The starting design is a nanobody that rests its CDR2 loop against a GTA-gp10 family protein from Lichenihabitans psoromatis, with CDR1, CDR3 and the framework touching nearby. All structures and binding effects described here are computed, not measured.

Target sequence: MGERQYGVEAIFAGDPVRFDLRPDQASVESLEAAIGSPFAAFTRFRDGLWTISDIRMVLGHAYPDAVLMQGLTRVAAVDAAIVARPAATYAPLAIKILEAFLFGLAADQVRFVEGPAL

Starting nanobody: DVQLVESGGGLVQPGGSLRLSCAASESLSGLGPMAWYRQGPGEQRELVAVIMSGGPAVYADSVKGRFTISRDNAKNMVYLLMSNLRPEDTAVYYCNRPNADPWGQGTQVTVSS

The two are predicted to dock like this:
Amino acid sequence: MGERQYGVEAIFAGDPVRFDLRPDQASVESLEAAIGSPFAAFTRFRDGLWTISDIRMVLGHAYPDAVLMQGLTRVAAVDAAIVARPAATYAPLAIKILEAFLFGLAADQVRFVEGPAL
Amino acid sequence: DVQLVESGGGLVQPGGSLRLSCAASESLSGLGPMAWYRQGPGEQRELVAVIMSGGPAVYADSVKGRFTISRDNAKNMVYLLMSNLRPEDTAVYYCNRPNADPWGQGTQVTVSS
Repeated sequence: MGERQYGVEAIFAGDPVRFDLRPDQASVESLEAAIGSPFAAFTRFRDGLWTISDIRMVLGHAYPDAVLMQGLTRVAAVDAAIVARPAATYAPLAIKILEAFLFGLAADQVRFVEGPAL
Repeated sequence: DVQLVESGGGLVQPGGSLRLSCAASESLSGLGPMAWYRQGPGEQRELVAVIMSGGPAVYADSVKGRFTISRDNAKNMVYLLMSNLRPEDTAVYYCNRPNADPWGQGTQVTVSS
């Protein structure tokens, strides 16, 4: 039985990044304040009902702190990358991040590969 | 094992401009995000800007709109273009990977009339 994985590995803004929503208690509270229930957000994303804010909050809360410095929020860092590309570019990544958090992924499913067009 | 050497600092009048350079001893593409920091007299070192390998950049609020970080992966160079400089920008400026040790010697920027 394979161990379930809760992070998503992607090339993001040119760099390898592991996105992981499994936060400590404070991070979970911040995520739910921003997007509500994670399961409801996952459903909203799969139905195409996401907002740009949803994408920013999911990616921002999953973005690793080890890449960022004191005085810079994770949301601000990902926003720079998000605004550099078409608005929907990272919706599929956000979906996979939520899927990993809610259900876990098989080890061979943790790598996100950017698709052509959404 | 990575060497990062800062240069380009100097004395400049308020409202002036400077361009700082950071030379890396190995490929920037393998290093990931790169950053500029600064430390003013008696202050803690603070982040100024970060640039990701793909080009997106993030700035501290105090420098947004005045400073531009850039990178040239082919030349293994990171730059900080500083415009409309103020006395409070006076500091030693350091280039590094985010949250990495050790730090180089930095380059002094002094903004004074």

Numbering is sequential along each chain, with no antibody scheme. The binder's Pro33, Ser53 and Gly54 meet a short target segment, Ala13 to Asp15. Its Met52 and Pro56 bridge from target Ala13 to an alanine-rich helix carrying Ala77, Ala80 and Ala81. Its Leu47, Val58 and Asn99 reach a target loop that includes Ala66, Met69 and Leu72. Each mutant carries substitutions in the binder and is compared with the reference, the best design so far.

Do P33K and S53Y leave the nanobody binding better or worse than the reference? Far worse, by prediction, so neither is kept. In the reference, Pro33 lies against target Asp15, while Ser53 touches Gly14 and hydrogen-bonds to Asp15. The mutant cannot be placed reliably. Lysine could in principle pair with aspartate, but the larger side chains may crowd this close approach.

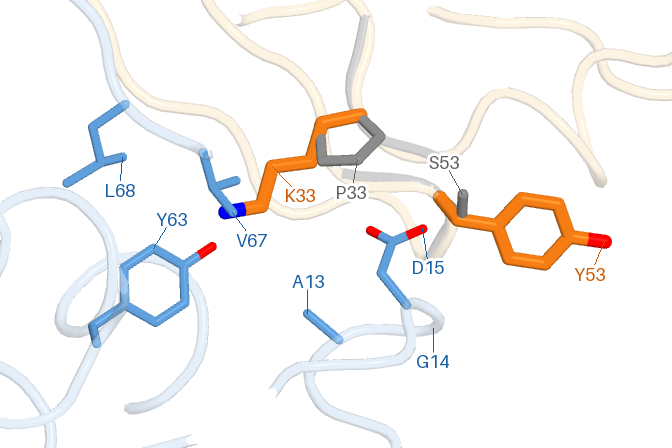
P33K and S53Y are overlaid on the reference pose near target Gly14 and Asp15, with old side chains gray, new ones orange and target residues blue. The close-ups each come from a single predicted structure, whose polar contacts are dashed; the text follows the consensus of the predictions, so the two can differ.

What do G30S and R97G do to the interaction? Nothing notable: predicted binding holds, and the reference stays. Position 30 makes no steady target contact before or after, and neither does Arg97. Gly97 grazes target Met69, and the binder's Ala35 gains contact with that methionine, to no evident benefit.

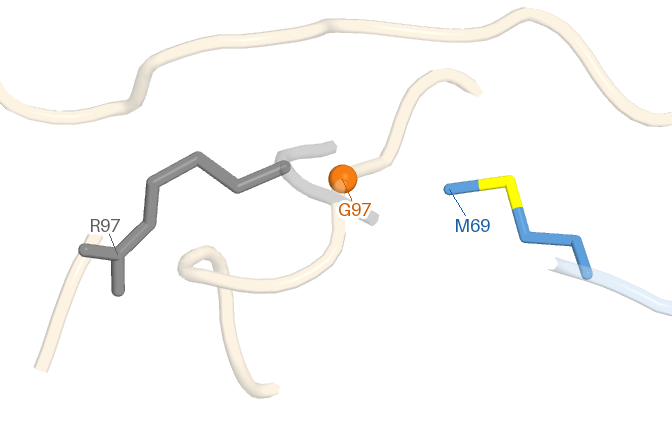
R97G is shown beside target Met69.

Do M52F and P56I favour or disfavour binding? They are predicted to disfavour it and are dropped. Met52 sits against target Ala13 and Ala77, and Pro56 against Ala13, Ala80 and Ala81. The replacements are still hydrophobic, yet no dependable binding geometry emerges, which suggests that this alanine surface is sensitive to shape.

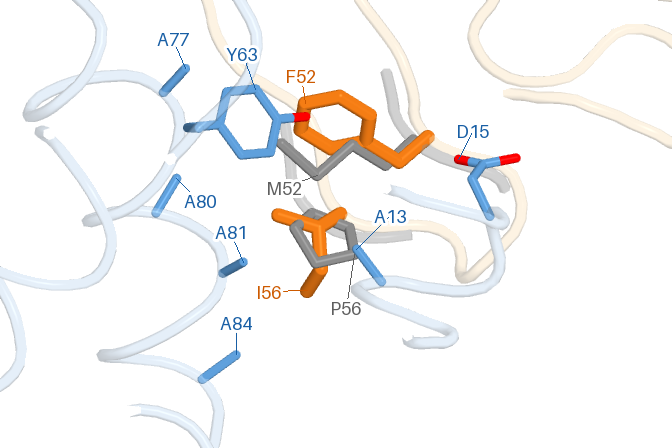
M52F and P56I are shown with target Ala13, Ala77, Ala80 and Ala81.

Is binding better or worse with P98G and N99V? Neither; it looks about equal in the model, and the reference is unchanged. Pro98 only brushes the target loop, as does Gly98. Asn99 hydrogen-bonds to the backbone of target Ala66 and touches Met69, and valine loses both contacts. These CDR3 contacts seem to contribute little in this design.

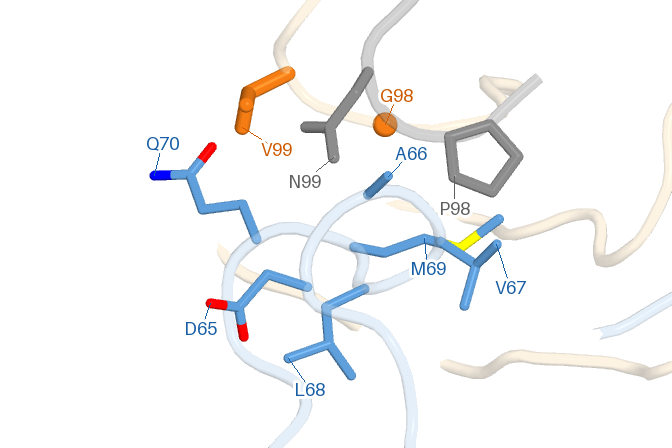
P98G and N99V are shown along target residues Asp65 to Gln70.

How do A57D and V58I affect the interaction? They loosen it greatly in the prediction and are discarded. Ala57 skims target Ala80, and Val58 nestles against Leu72 and Ala77, but the mutant has no trustworthy placement. A charge beside a nonpolar helix face, extra bulk at 58, or both could be responsible.

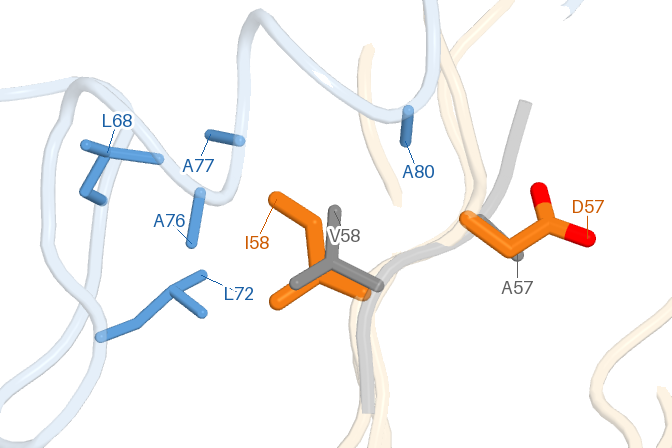
A57D and V58I are overlaid on the reference pose near target Leu72, Ala77 and Ala80.

Is binding favoured or disfavoured by G54S and P56N? It is predicted to be strongly disfavoured, so the reference stands. Gly54 makes a backbone-to-backbone hydrogen bond with target Ala13, and Pro56 covers nearby alanines. The mutant's position is uncertain. Glycine permits unusual backbone angles and proline restricts them, so replacing both may reshape CDR2.

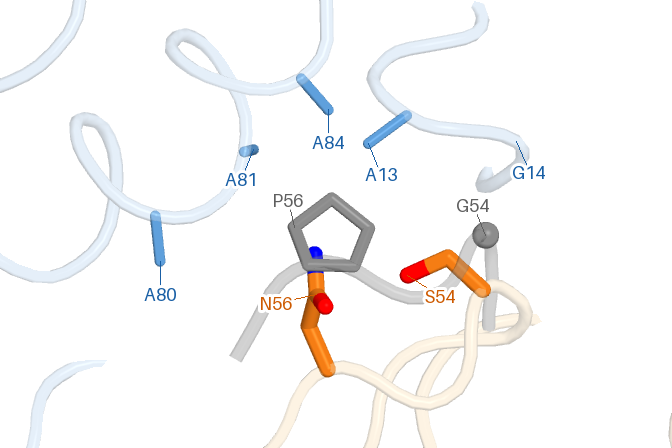
G54S and P56N are shown with target Ala13, Gly14, Ala80 and Ala81.

Do V50I and V58Y make for better or worse binding? Much worse, as modelled, and both are set aside. Val50 lightly touches target Leu72, against which Val58 also rests. Both substitutions add bulk around that leucine and may overfill the space, although there is no reliable mutant complex to confirm this.

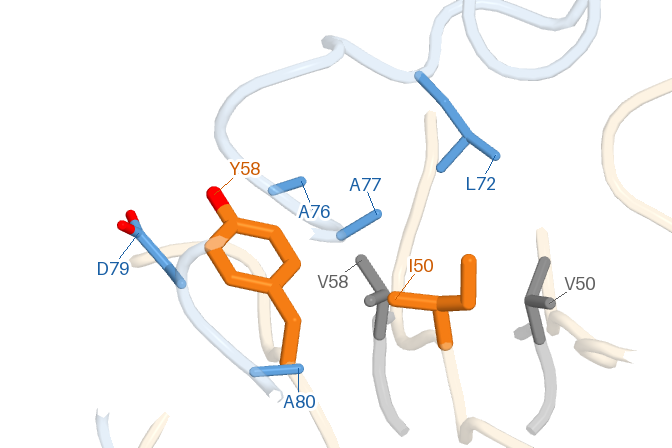
V50I and V58Y are shown with target Leu72, Ala76, Ala77 and Ala80.

What happens to the interaction with M52Q and G54Y? It is predicted to loosen sharply, and neither is retained. Glutamine puts a polar amide where Met52 meets target Ala13 and Ala77, while tyrosine adds a large ring where Gly54 bonds to the target backbone. Either might explain why the mutant finds no convincing fit.

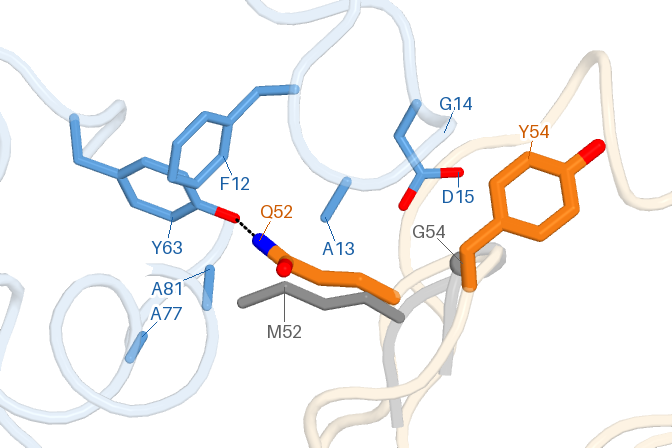
M52Q and G54Y are shown with target Ala13, Gly14, Asp15 and Ala77.

Do M52Y and V58A work for or against binding? Strongly for it, by prediction, and this mutant becomes the reference. Tyr52 keeps methionine's contact with target Ala13 and adds a hydrogen bond to the backbone of Ala77. Ala58 gives up valine's packing against target Leu72 and Ala77 and merely grazes Ala80.

Contacts shift elsewhere too. The binder's Pro33 leaves target Asp15 and joins binder Ala35 against Met69, framework Tyr37 hydrogen-bonds to the backbone of target Gln70, and Pro56 loses target Ala80. Tyrosine plausibly suits this site by offering both a ring for packing and a hydroxyl for bonding, though this mutant does not separate the two substitutions.

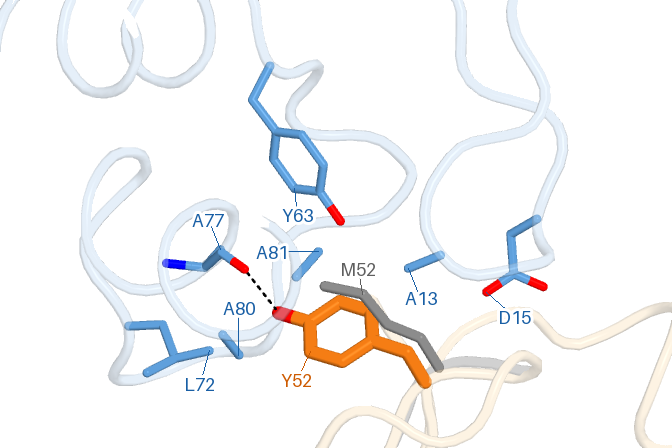
M52Y is shown with target Ala13, Tyr63, Leu72 and Ala77.

With A58V and D101E, does the nanobody bind better or worse? Better, in the prediction, and both are carried forward in a new reference. The restored Val58 lightly touches target Leu72, Ala76 and Ala80, while the binder's Pro56 trades target Ala84 for Ala80. Position 101 has no steady contact as either acid, so valine is the likelier, but unproven, contributor. With V58A undone, the previous gain now points to Tyr52.

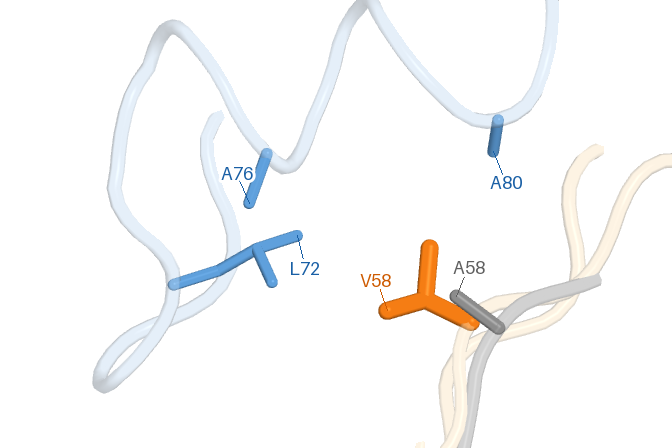
A58V is shown with target Leu72, Ala76 and Ala80.

What effect do S53T and G54L have on the interaction? They loosen it in the model and are not kept. Thr53 preserves serine's contact with target Gly14 and its hydrogen bond to Asp15, and adds a backbone bond to Ala13. Leu54 keeps glycine's backbone bond and leans on target Ala13 and Gly14. These added contacts do not explain the decline; backbone strain is one possibility.

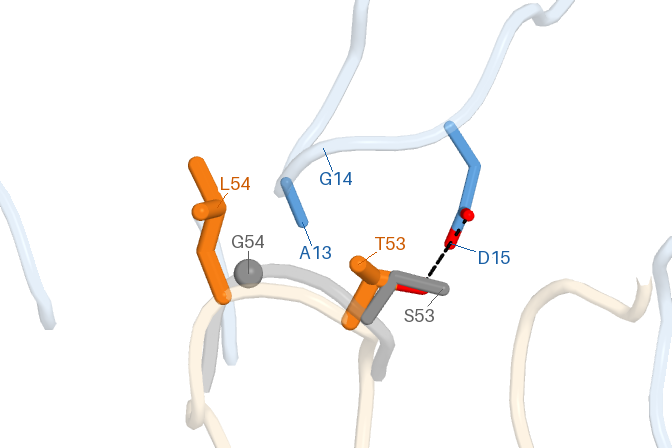
S53T and G54L are shown with target Ala13, Gly14 and Asp15.

Does G54L paired with V58I favour or disfavour binding? The pair is predicted to disfavour it, and the reference remains. Leu54 contacts target Ala13, Gly14 and Ala117, and Ile58 presses more closely than valine on Leu72 and Ala80. Meanwhile, the binder's Pro56 loses target Ala13 and gains Ala84. Both Leu54 mutants fare worse, which casts suspicion on leucine without isolating it.

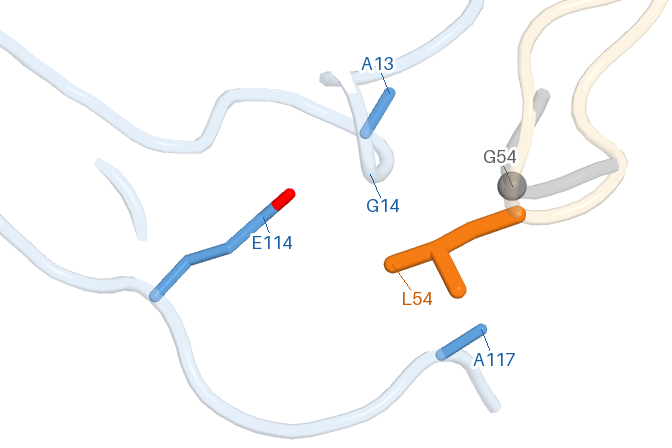
G54L is shown with target Ala13, Gly14, Glu114 and Ala117.

Do P33R and P98I leave binding better or worse? Predicted binding is far worse, so both prolines stay. In this reference, Pro33 lies against target Met69, and Pro98 against Val67 and Met69. The mutant has no well-defined placement, perhaps because a long charged chain or a branched one fits poorly where compact rings flank the methionine.

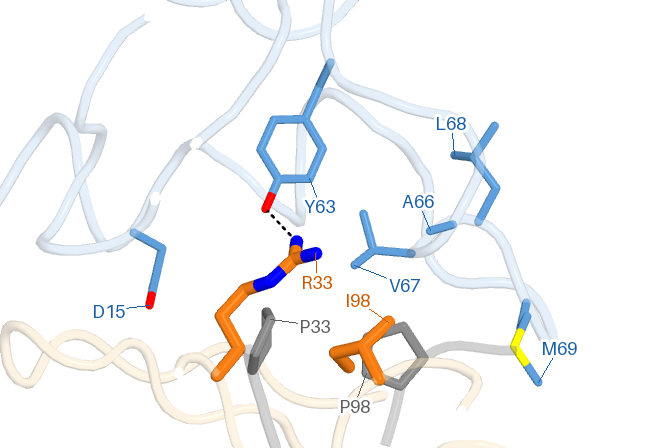
P33R and P98I are shown with target Asp15, Val67 and Met69.

What do Y52N and P98W do to the interaction? They are expected to loosen it greatly and are dropped. Asparagine is probably too short to reproduce Tyr52's contacts with target Ala13 and Ala77, and tryptophan may be too large for Pro98's place beside Val67 and Met69. The mutant complex is too uncertain to tell these causes apart.

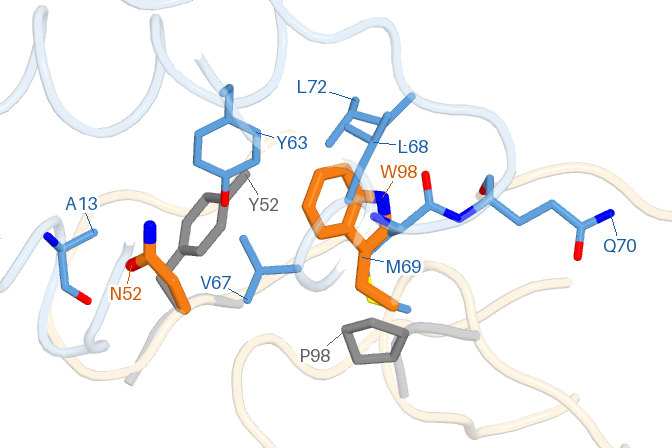
Y52N and P98W are overlaid on the reference pose near target Ala13, Val67 and Met69.

Do G54I and P98I help or hinder binding? They hinder it severely in the prediction, and the reference is kept. Gly54 bonds to the backbone of target Ala13, and Pro98 rests on Val67 and Met69, but the mutant settles into no credible arrangement. Isoleucine branches next to the backbone, which could be awkward at either site.

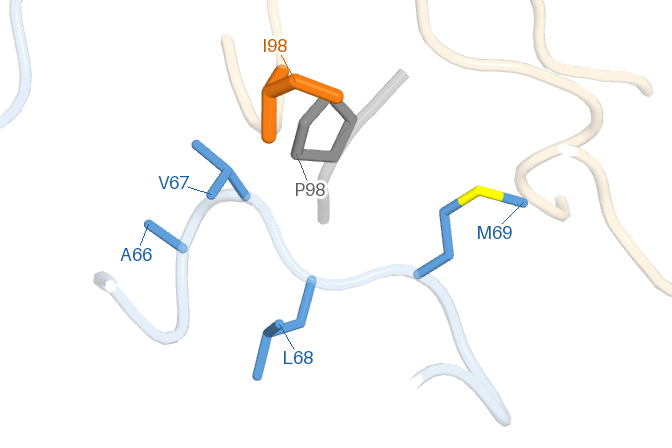
P98I is shown with target Ala66, Val67, Leu68 and Met69.

Is binding better or worse after G32H and P98A? Worse, as computed, so neither is adopted. Gly32 brushes target Asp15, and histidine adds only a glancing touch on Val67. Ala98 keeps proline's contact with target Val67 but loses Met69. That loss may matter now that position 98 sits closer to the loop, though histidine could also contribute.

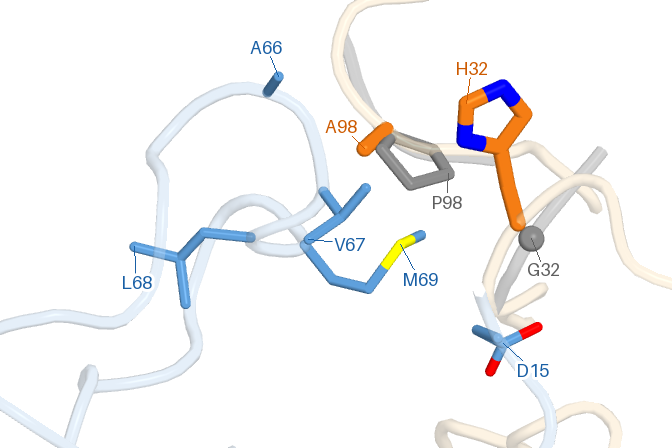
G32H and P98A are shown with target Asp15, Val67 and Met69.

The best design overall differs from the start by M52Y and D101E, with position 58 back at valine. It is predicted to bind far better than the starting nanobody, and its interface is modelled with moderate confidence.

Final nanobody: DVQLVESGGGLVQPGGSLRLSCAASESLSGLGPMAWYRQGPGEQRELVAVIYSGGPAVYADSVKGRFTISRDNAKNMVYLLMSNLRPEDTAVYYCNRPNAEPWGQGTQVTVSS

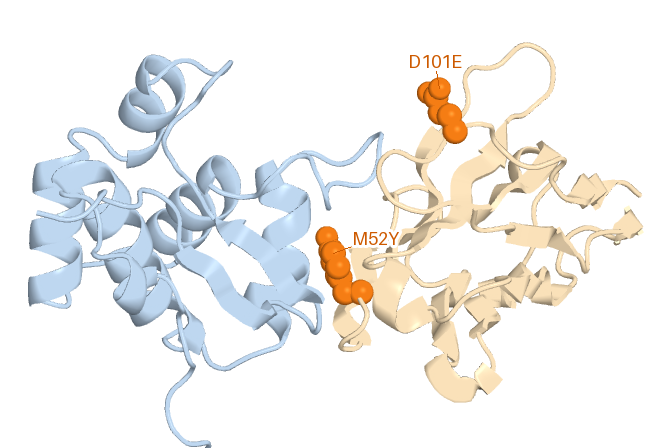
The final complex shows the target in pale blue and the binder in pale orange, with the M52Y and D101E side chains as orange spheres.

Against this target, the predictions favour compact nonpolar contacts combined with hydrogen bonds to exposed backbone. In CDR2, they favour tyrosine at 52, spanning target Ala13 and Ala77 and bonding to the latter's backbone. Around it belong a small hydrogen-bonding Ser53 for target Asp15, Gly54 for the backbone of Ala13, and Pro56 for the helix alanines.

At the target loop, the favoured binder surrounds Met69 with its own Pro33, Ala35, Tyr37, Val50 and Pro98, and meets Leu72 with Leu47 and a modestly sized Val58. Its Tyr37 and Asn99 bond to that loop's backbone, although Asn99 appears dispensable in the starting design.

The predictions argue against added bulk at 54 or beyond valine at 58, long positive side chains at 33, polar amides at 52, and replacing Pro56 or, once it is packed against the loop, Pro98. Each of these cautions comes from paired substitutions, so the share owed to any one position remains an inference.